# Supplementary Note: Changes to a Nanobody Modelled Against a Molybdopterin Synthase Sulfur Carrier Subunit

## The starting design and how it sits

The target is the sulfur carrier subunit of molybdopterin synthase from Thermocladium, a small protein that supplies sulfur for molybdenum cofactor synthesis. The binder is a nanobody, a single antibody domain that contacts its target through three loops (CDR1, CDR2 and CDR3) and some of the framework between them. Residues are numbered sequentially along each chain.

Target sequence: MRIKVWFLATLFNLAGDLWINMAVPDGATINDLLQAISNIKPAVIHAVMDGERLKRDYIITVNGRDIAFLSGSMTVLREGDEVAIFPSLILS

Starting nanobody sequence: EVQLVESGGGLVQAGGSLRLFCAASGFTFSNYALAWLRQAPGKRREWVALILTNGSTLYADSVKDRFTISRDNAKNTVSLQMNSLKPEDTAIYFCAREDDNGNPLWGQGTQVTVSS

The two are predicted to dock like this:
């Protein structure tokens, strides 16, 4: 399935792209997507991850909804989902 | 041919408001997410706001609660309402659409200048 990923705020400059299309297996989660991104944009993953965990000052949304209000990193993705990744200075 | 044309910029005093418009043509507008970015003199282009195909909105922290992005799919426009403007909001503002290459498609931009 195809997922649109947006790199927003300071991640835009780090990724070198504002968005990318990612191919992931059907039933993939946010964890699986992050692993797929690490293969093509490792600098982005290094900036947002602390080991296997998303750093607390970064937000991931699926179709505009923060995954904290879904199933977190285990949130299941669907064909054509729009995923955005960005830092939030308010959450320091 | 795909075109995005920004307008509505101008000179405004700090604390004032402006509304920017982006007119889109040459594509099925409702199928695309659209963003506003800005570039101040001597700085890198930065993201300001994003409106998704489902109408959900995301904002940079520096403009949250002051700027509102909206879209009118009937008129093929996206707009940016800017309230409580600050001198640091001074920049050229660009409307952007996603493309197949991951680079924004944008026009020449519209200048916003906020005087203190």
């Amino acid at each position: 399935m195809r997922i649109k990923v947006w790199f927003l705020a300071t991640l835009f400059n780090l990724a070198g792209d504002l968005w990318i299309n990612m191919a992931v297996p059907d039933g993939a989660t946010i964890n699986d997507l992050l692993q797929a991104i690490s293969n093509i944009k490792p600098a982005v993953i290094h900036a947002v991850m602390d080991g296997e965990r998303l750093k607390r000052d970064y937000i991931i949304t699926v179709n505009g909804r923060d995954i904290a209000f879904l199933s977190g990193s285990m949130t299941v993705l669907r064909e054509g989902d729009e995923v955005a990744i960005f830092p939030s200075l308010i959450l320091s | 041919e795909v075109q995005l044309v920004e307008s509505g910029g101008g000179l405004v005093q700090a604390g004032g408001s402006l509304r920017l418009f982006c007119a889109a043509s040459g594509f099925t507008f409702s199928n695309y997410a659209l963003a506003w970015l800005r570039q101040a003199p001597g700085k890198r282009r930065e993201w300001v706001a994003l409106i998704l195909t489902n109408g959900s909105t995301l904002y940079a922290d520096s403009v949250k609660d002051r700027f509102t992005i909206s879209r009118d799919n009937a008129k093929n426009t996206v707009s940016l309402q800017m309230n409580s403007l600050k001198p640091e909001d001074t920049a050229i503002y660009f409307c952007a659409r996603e493309d197949d290459n991951g680079n924004p498609l944008w026009g020449q931009g519209t200048q916003v200048t906020v005087s203190s």

In the starting model, the nanobody covers a mostly nonpolar strand surface on the target, edged by a few charged and polar groups. Binder residues A33 (CDR1) and L50 (CDR2) lie against target W6, and L50 also reaches target L8. Framework residue W47 covers target L8 and A9, while L37 sits on target F12. Further along CDR2, L52 rests on target N63 and E82, T53 hydrogen-bonds to E82, N54 and S56 hydrogen-bond to the backbone of N63, and L58 meets target F86. Framework residue D61 lies by target S88 and L89. In CDR3, E98 forms a salt bridge with target K4 and touches W6 and W19, but its negative charge is also close to that of E82. P104 rests on target L18.

All structures here are models, and the direction of each binding change was computed, not established by experiment. Each round altered the best design so far, called the template.

## Round 1: L52G/L58E

The first round changed two CDR2 residues, L52 to glycine and L58 to glutamate. Predicted binding was much weaker, and the starting design remained the template. L52 had covered target N63 and E82, and L58 had met the aromatic ring of F86. The variant could not be placed reliably, so its new contacts are unknown. A likely reason is the loss of two nonpolar side chains at once, one of them replaced by a charge facing F86. The pair does not show which change did more harm.

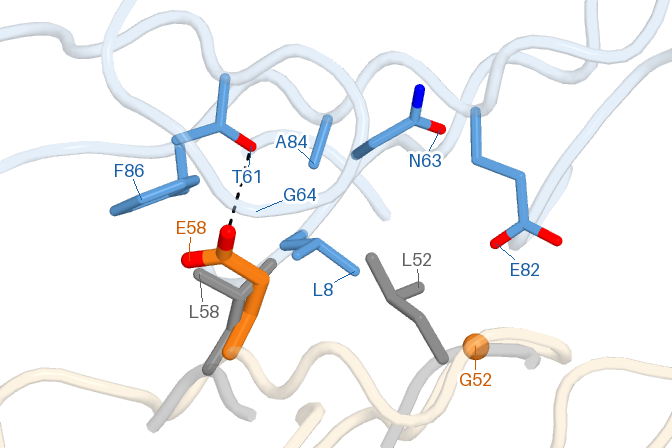
Close-up of L52G/L58E, with the old side chains in gray, the new ones in orange and target residues including N63, E82 and F86 in blue. In every panel, a dashed line is a polar contact in that particular model; the text goes by what most predictions agree on, which may be fewer bonds.

## Round 2: T53K/R97Y

Here T53 in CDR2 became lysine and R97 in CDR3 became tyrosine. The pair was predicted to bind more weakly, so the template did not change. T53 had hydrogen-bonded to target E82, whereas R97 only grazed target W19. Lysine could in principle pair with the negative charge of E82, but the model gave no dependable arrangement in which to see this. The contacts do not settle which change was responsible.

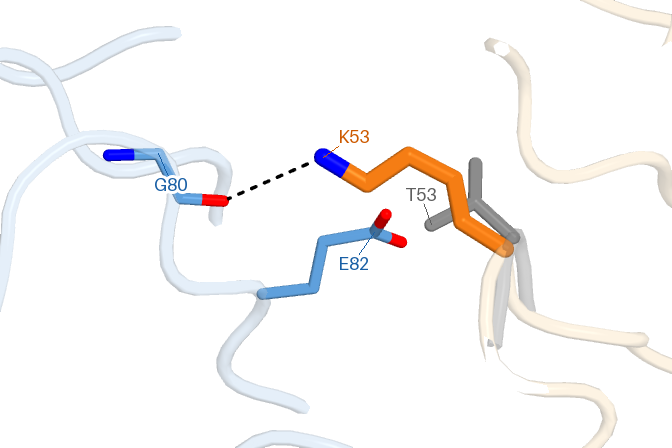
Close-up of T53K, with target residues G80 and E82.

## Round 3: A33W

In CDR1, the small A33 was replaced by tryptophan. Predicted affinity decreased, and the template was kept. A33 had sat directly against target W6, an aromatic residue that might seem a natural partner for another ring. No trustworthy pose emerged for the variant. Tryptophan is far larger than alanine, and its bulk may have been too much for a position already in close contact.

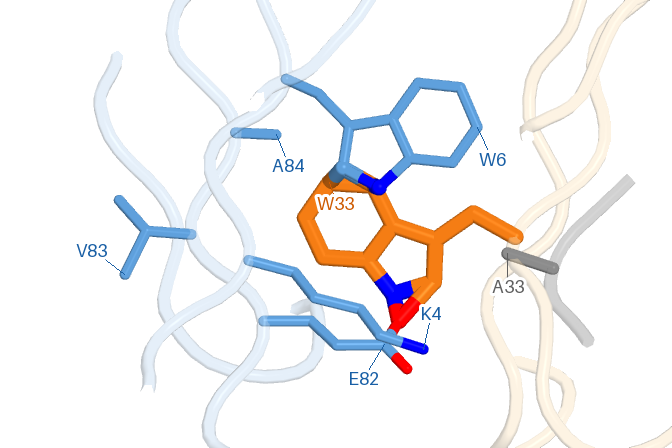
Close-up of A33W, with target residues K4, W6 and E82 among those drawn.

## Round 4: R97Y

This round changed R97 in CDR3 to tyrosine on its own. Predicted binding was much weaker, and the template stood. R97 had made only marginal contact with target W19, and the variant's position could not be modelled with confidence. The change removes a positive charge and adds an aromatic ring, but so slight a contact does not explain so large a loss. The result does show that R97Y is harmful without T53K, leaving the effect of T53K in the earlier pair unresolved.

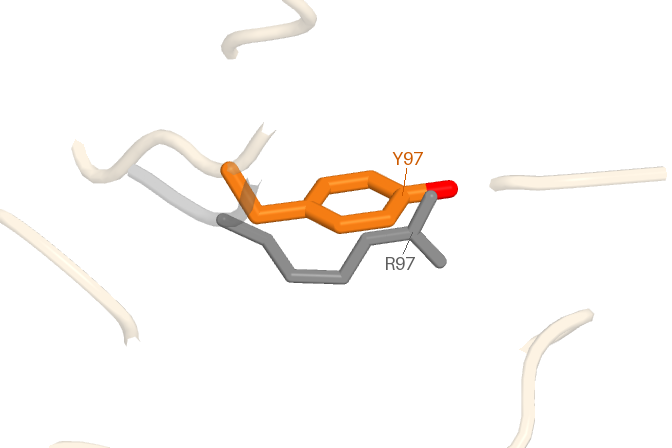
Close-up of R97Y, where no target residue is close enough to be drawn.

## Round 5: L52V

L52 in CDR2 was shortened to valine. The variant was predicted to bind more weakly and was not carried forward. Leucine had rested on target N63 and E82. Valine is also nonpolar but smaller, so it may have filled this space less well. The model was too uncertain to show what valine touched.

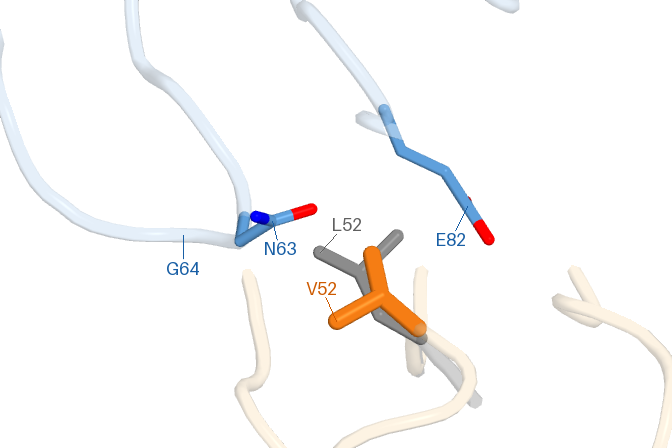
Close-up of L52V, with target residues N63, G64 and E82.

## Round 6: S56T/G102H

S56 in CDR2 became threonine, and G102 in CDR3 became histidine. Predicted binding was reduced, leaving the template as it was. The side chain of S56 had hydrogen-bonded to the backbone of target N63, and G102 had lain near target D17, L18 and W19 with little real contact. Threonine keeps the hydroxyl group, while histidine puts a sizeable ring where there had been no side chain. That added bulk is a plausible cause, but the two changes were not separated and the new pose was unclear.

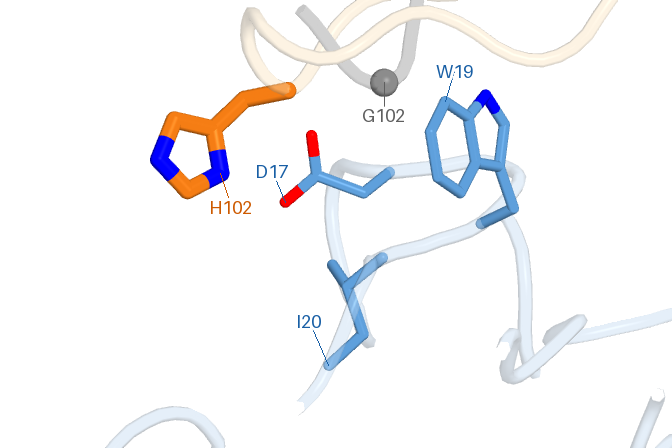
Close-up of G102H, with target residues D17, W19 and I20.

## Round 7: L58Y

At the far end of CDR2, L58 was changed to tyrosine. Predicted binding was stronger, and L58Y became part of the template. Leucine had touched only target F86. In the model, tyrosine covered L8, A84 and F86 and also hydrogen-bonded to target T61. Nearby, W47 gained contact with target L18, while S56 lost its hydrogen bond to the backbone of N63 and D61 lost its bond to the backbone of L89. The gain probably reflects tyrosine's mixed character: an aromatic ring for the nonpolar patch and a hydroxyl for the polar threonine beside it.

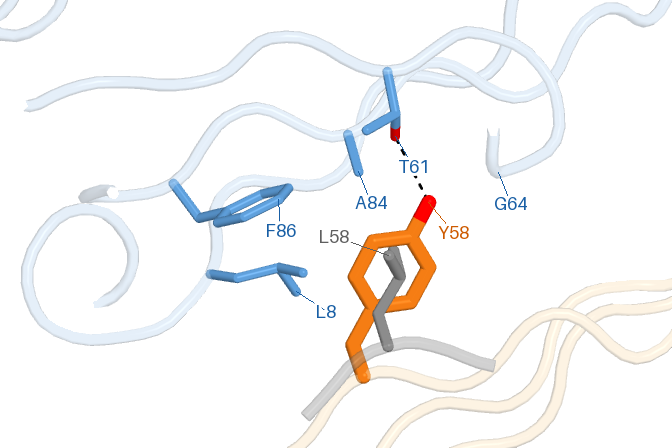
Close-up of L58Y, with target residues L8, T61, G64, A84 and F86.

## Round 8: Y58R

The new tyrosine at position 58 was then replaced by arginine. Predicted affinity decreased sharply, so Y58 was retained. Y58 had been covering target L8, A84 and F86 while bonding to T61. Arginine is long and can form hydrogen bonds, but it brings a positive charge to a largely nonpolar patch, which may account for the loss. Its actual contacts could not be modelled reliably.

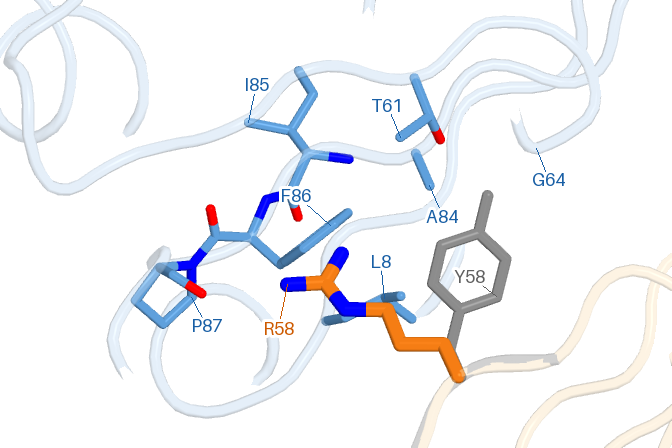
Close-up of Y58R laid onto the earlier design's pose, with target residues including L8, T61, A84 and F86.

## Round 9: L52M/T53E

Two neighbors in CDR2 changed together: L52 to methionine and T53 to glutamate. The pair was predicted to bind much more weakly, and the template was unchanged. L52 had rested on target N63 and E82, and T53 had hydrogen-bonded to E82 through both its backbone and its side chain. Glutamate would place a negative charge close to that of E82, a likely source of repulsion. Methionine's share of the loss cannot be judged from the pair.

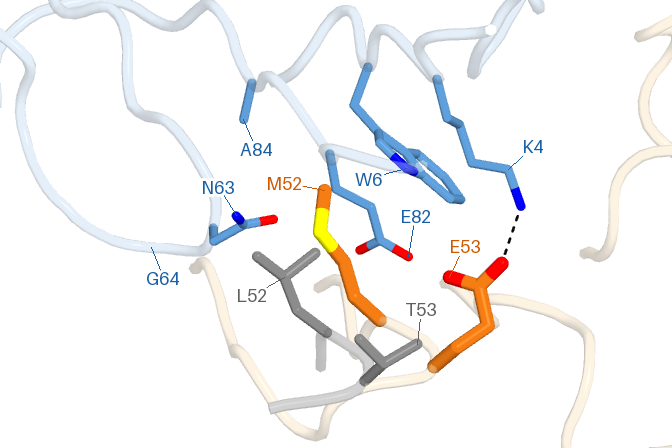
Close-up of L52M/T53E, with target residues W6, N63 and E82 among those drawn.

## Round 10: A33L/G102M

In this round A33 in CDR1 became leucine and G102 in CDR3 became methionine. Predicted binding was much weaker, and neither change was kept. A33 had been in contact with target W6, while G102 had only skirted D17 and W19. Both replacements are nonpolar but larger, so crowding is a reasonable inference. Without a dependable pose, it cannot be assigned to one position.

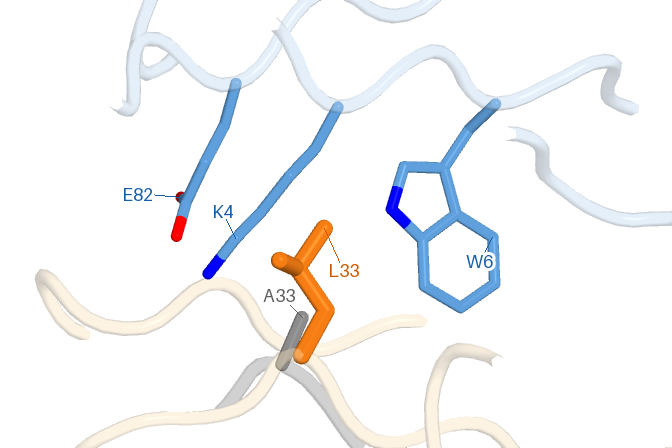
Close-up of A33L, with target residues K4, W6 and E82.

## Round 11: L52F/D99L

L52 in CDR2 was changed to phenylalanine, and D99 in CDR3 to leucine. Predicted affinity fell steeply, so the template stayed in place. L52 had covered target N63 and E82. D99 had hydrogen-bonded to W19 and N21 through its backbone, so replacing its side chain would not directly remove those bonds. Phenylalanine may have been too bulky beside N63 and E82, but the pair leaves the cause open.

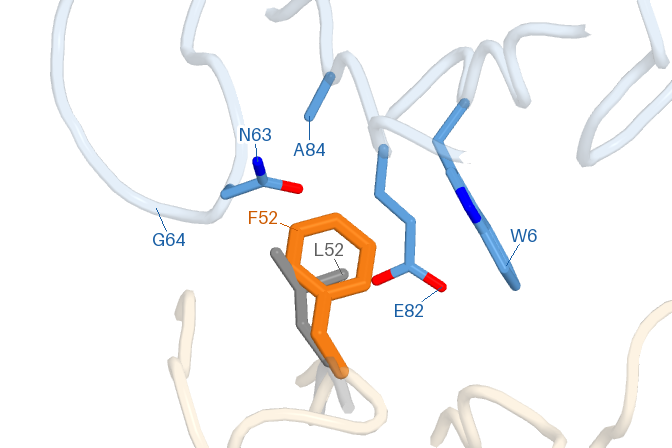
Close-up of L52F, with target residues W6, N63, G64, E82 and A84.

## Round 12: N103V

N103 in CDR3 was replaced by valine. Predicted binding was essentially unchanged, and the template kept its asparagine. Both side chains made only passing contact with target W19. With so little touching the target, exchanging a polar group for a nonpolar one probably had little to act on.

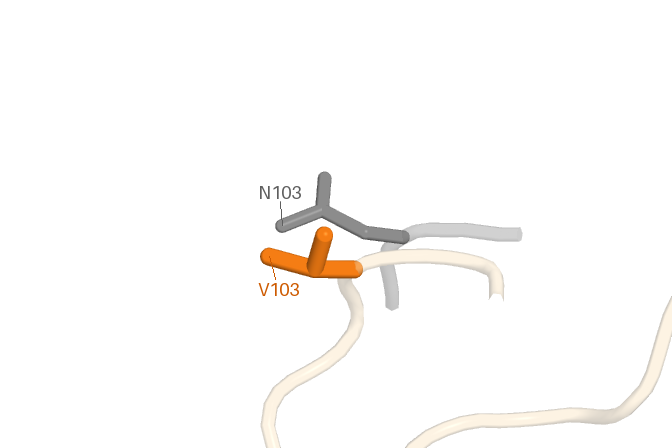
Close-up of N103V, where no target residue is close enough to be drawn.

## Round 13: E98D

The acidic residue E98 in CDR3 was shortened to aspartate. The variant was predicted to bind more tightly and became the new template. Glutamate had formed a salt bridge with target K4 and touched W6 and W19, with its charge uncomfortably near E82. Aspartate kept all of those favorable contacts in the model, and the close approach to E82 was gone. Relief from that repulsion is the likeliest reason for the gain.

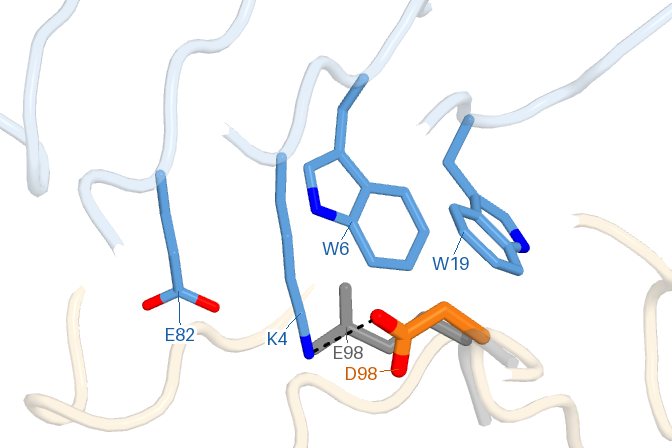
Close-up of E98D, with target residues K4, W6, W19 and E82.

## Round 14: A33P

A33 in CDR1 was changed to proline. Predicted binding was much weaker, and A33 was restored. The alanine had rested on target W6. Proline is still nonpolar and fairly small, but it restricts the backbone, which may have disturbed the loop. The model gave no clear placement to test that idea.

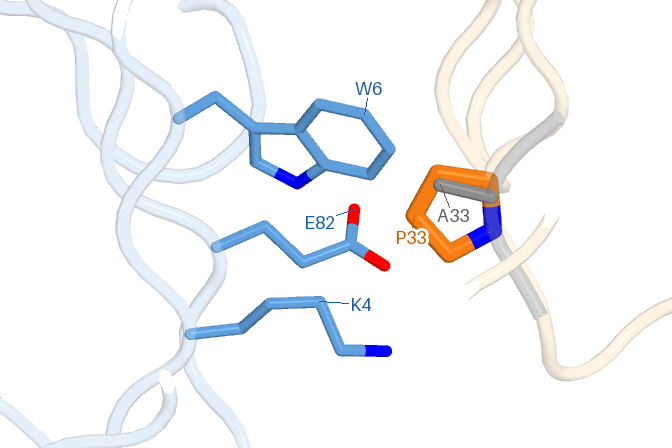
Close-up of A33P, with target residues K4, W6 and E82.

## Round 15: L52R

L52 in CDR2 was replaced by arginine. Predicted affinity was greatly reduced, and the leucine remained. Arginine could in principle attract the negative charge of target E82, but it gives up the compact nonpolar side chain that had covered N63 and E82. That loss may have outweighed any attraction. The variant's own contacts could not be established.

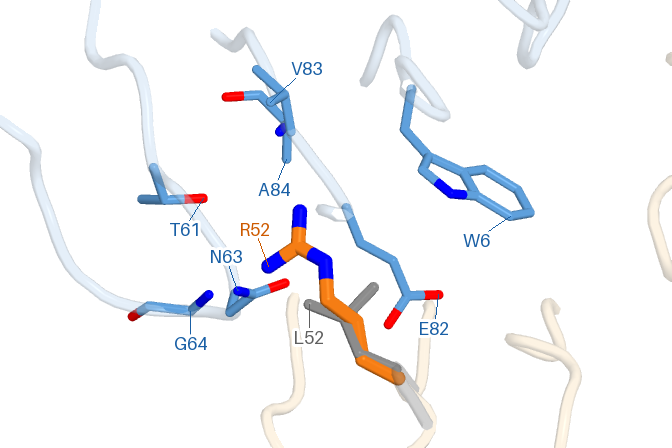
Close-up of L52R laid onto the earlier design's pose, with target residues including N63, G64 and E82.

## Round 16: F29D/A33P

Two CDR1 residues changed together, F29 to aspartate and A33 to proline. Predicted binding was much stronger, and both changes entered the template. F29 had no steady contact with the target, and neither did D29. A33 had touched only target W6, whereas P33 lay against K4, W6 and E82. Elsewhere, A35 gained contact with W6, A96 gained contact with W19, and D98 gained a hydrogen bond to W19. In exchange, T53 no longer packed against E82, and D98 no longer packed against K4 or W6.

The same proline had failed alone on the same template, so the improvement depended on having F29D present. F29D was never tried by itself, and the contacts do not explain how it helps.

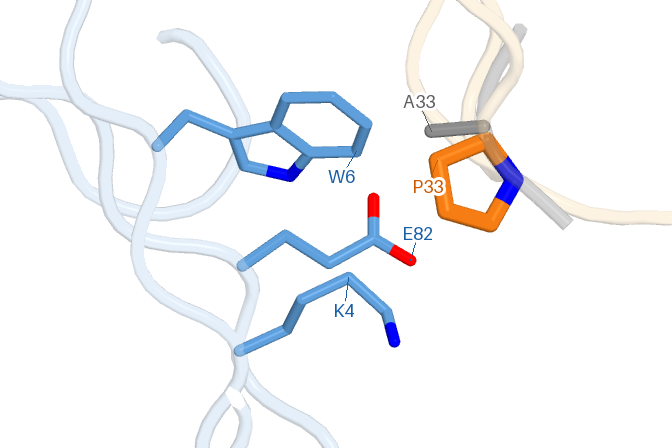
Close-up of A33P from the F29D/A33P variant, with target residues K4, W6 and E82.

## Round 17: L50Y

L50 in CDR2 was changed to tyrosine. Predicted binding was much weaker, and the template was left alone. Leucine had been in contact with target W6 and L8. Tyrosine is larger and carries a polar hydroxyl, so it may have fitted poorly against this nonpolar pair. No reliable pose was available to confirm this.

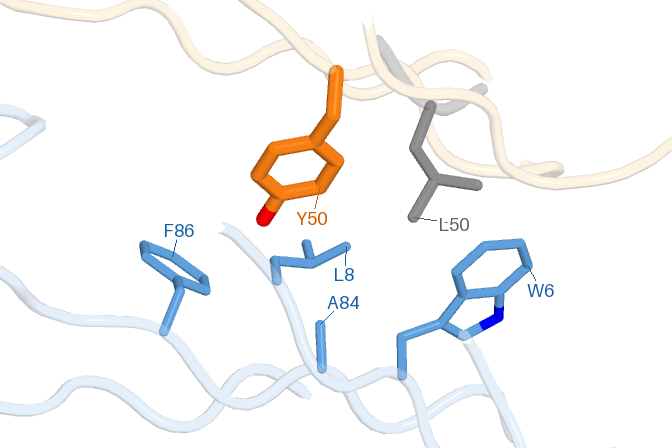
Close-up of L50Y, with target residues W6, L8, A84 and F86.

## The final design

The best design was the one from Round 16, carrying F29D, A33P, L58Y and E98D. It is predicted to bind much more tightly than the starting nanobody, and its modelled interface is well defined.

Final nanobody sequence: EVQLVESGGGLVQAGGSLRLFCAASGFTDSNYPLAWLRQAPGKRREWVALILTNGSTYYADSVKDRFTISRDNAKNTVSLQMNSLKPEDTAIYFCARDDDNGNPLWGQGTQVTVSS

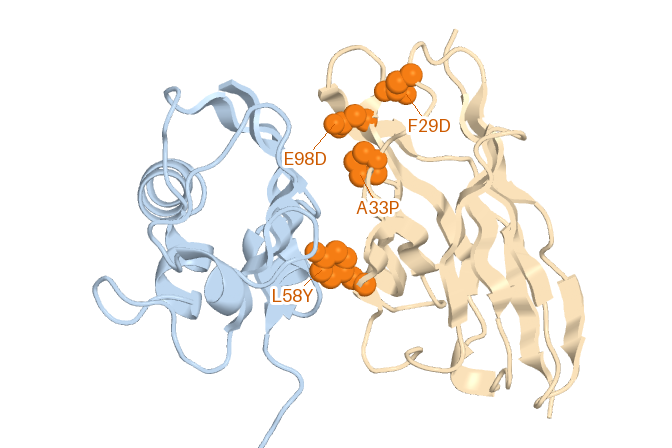
The whole final complex, with the target in pale blue, the binder in pale orange and the side chains that differ from the start as orange spheres.

## What this target wants from a binder

The predictions favor a nonpolar core with a few well-placed polar contacts. Against target W6 and L8, they favor leucine at position 50; the one replacement tried, tyrosine, was much worse. Over target N63 and E82, they favor leucine at position 52. Valine and arginine both lost on their own, while glycine, methionine and phenylalanine lost only in pairs, so their separate effects are less certain.

Position 58 faces target L8, A84, F86 and T61, and suits tyrosine, which combines a ring with a hydroxyl. Arginine did much worse there, and glutamate failed as part of a pair. At position 98, a short acid suits target K4: aspartate keeps the salt bridge without crowding E82. Threonine at position 53 already bonds to E82, and both pairs that replaced it lost, though neither isolates its role.

Position 33 calls for caution. Tryptophan was worse there, leucine failed in a pair, and proline helped only alongside F29D, so those two changes are best treated as a unit. The predictions also favor keeping R97, although its contacts do not show why. N103 appears tolerant, at least of valine. The main things to avoid are added bulk against W6, charge in the patch around F86, and negative charge close to E82.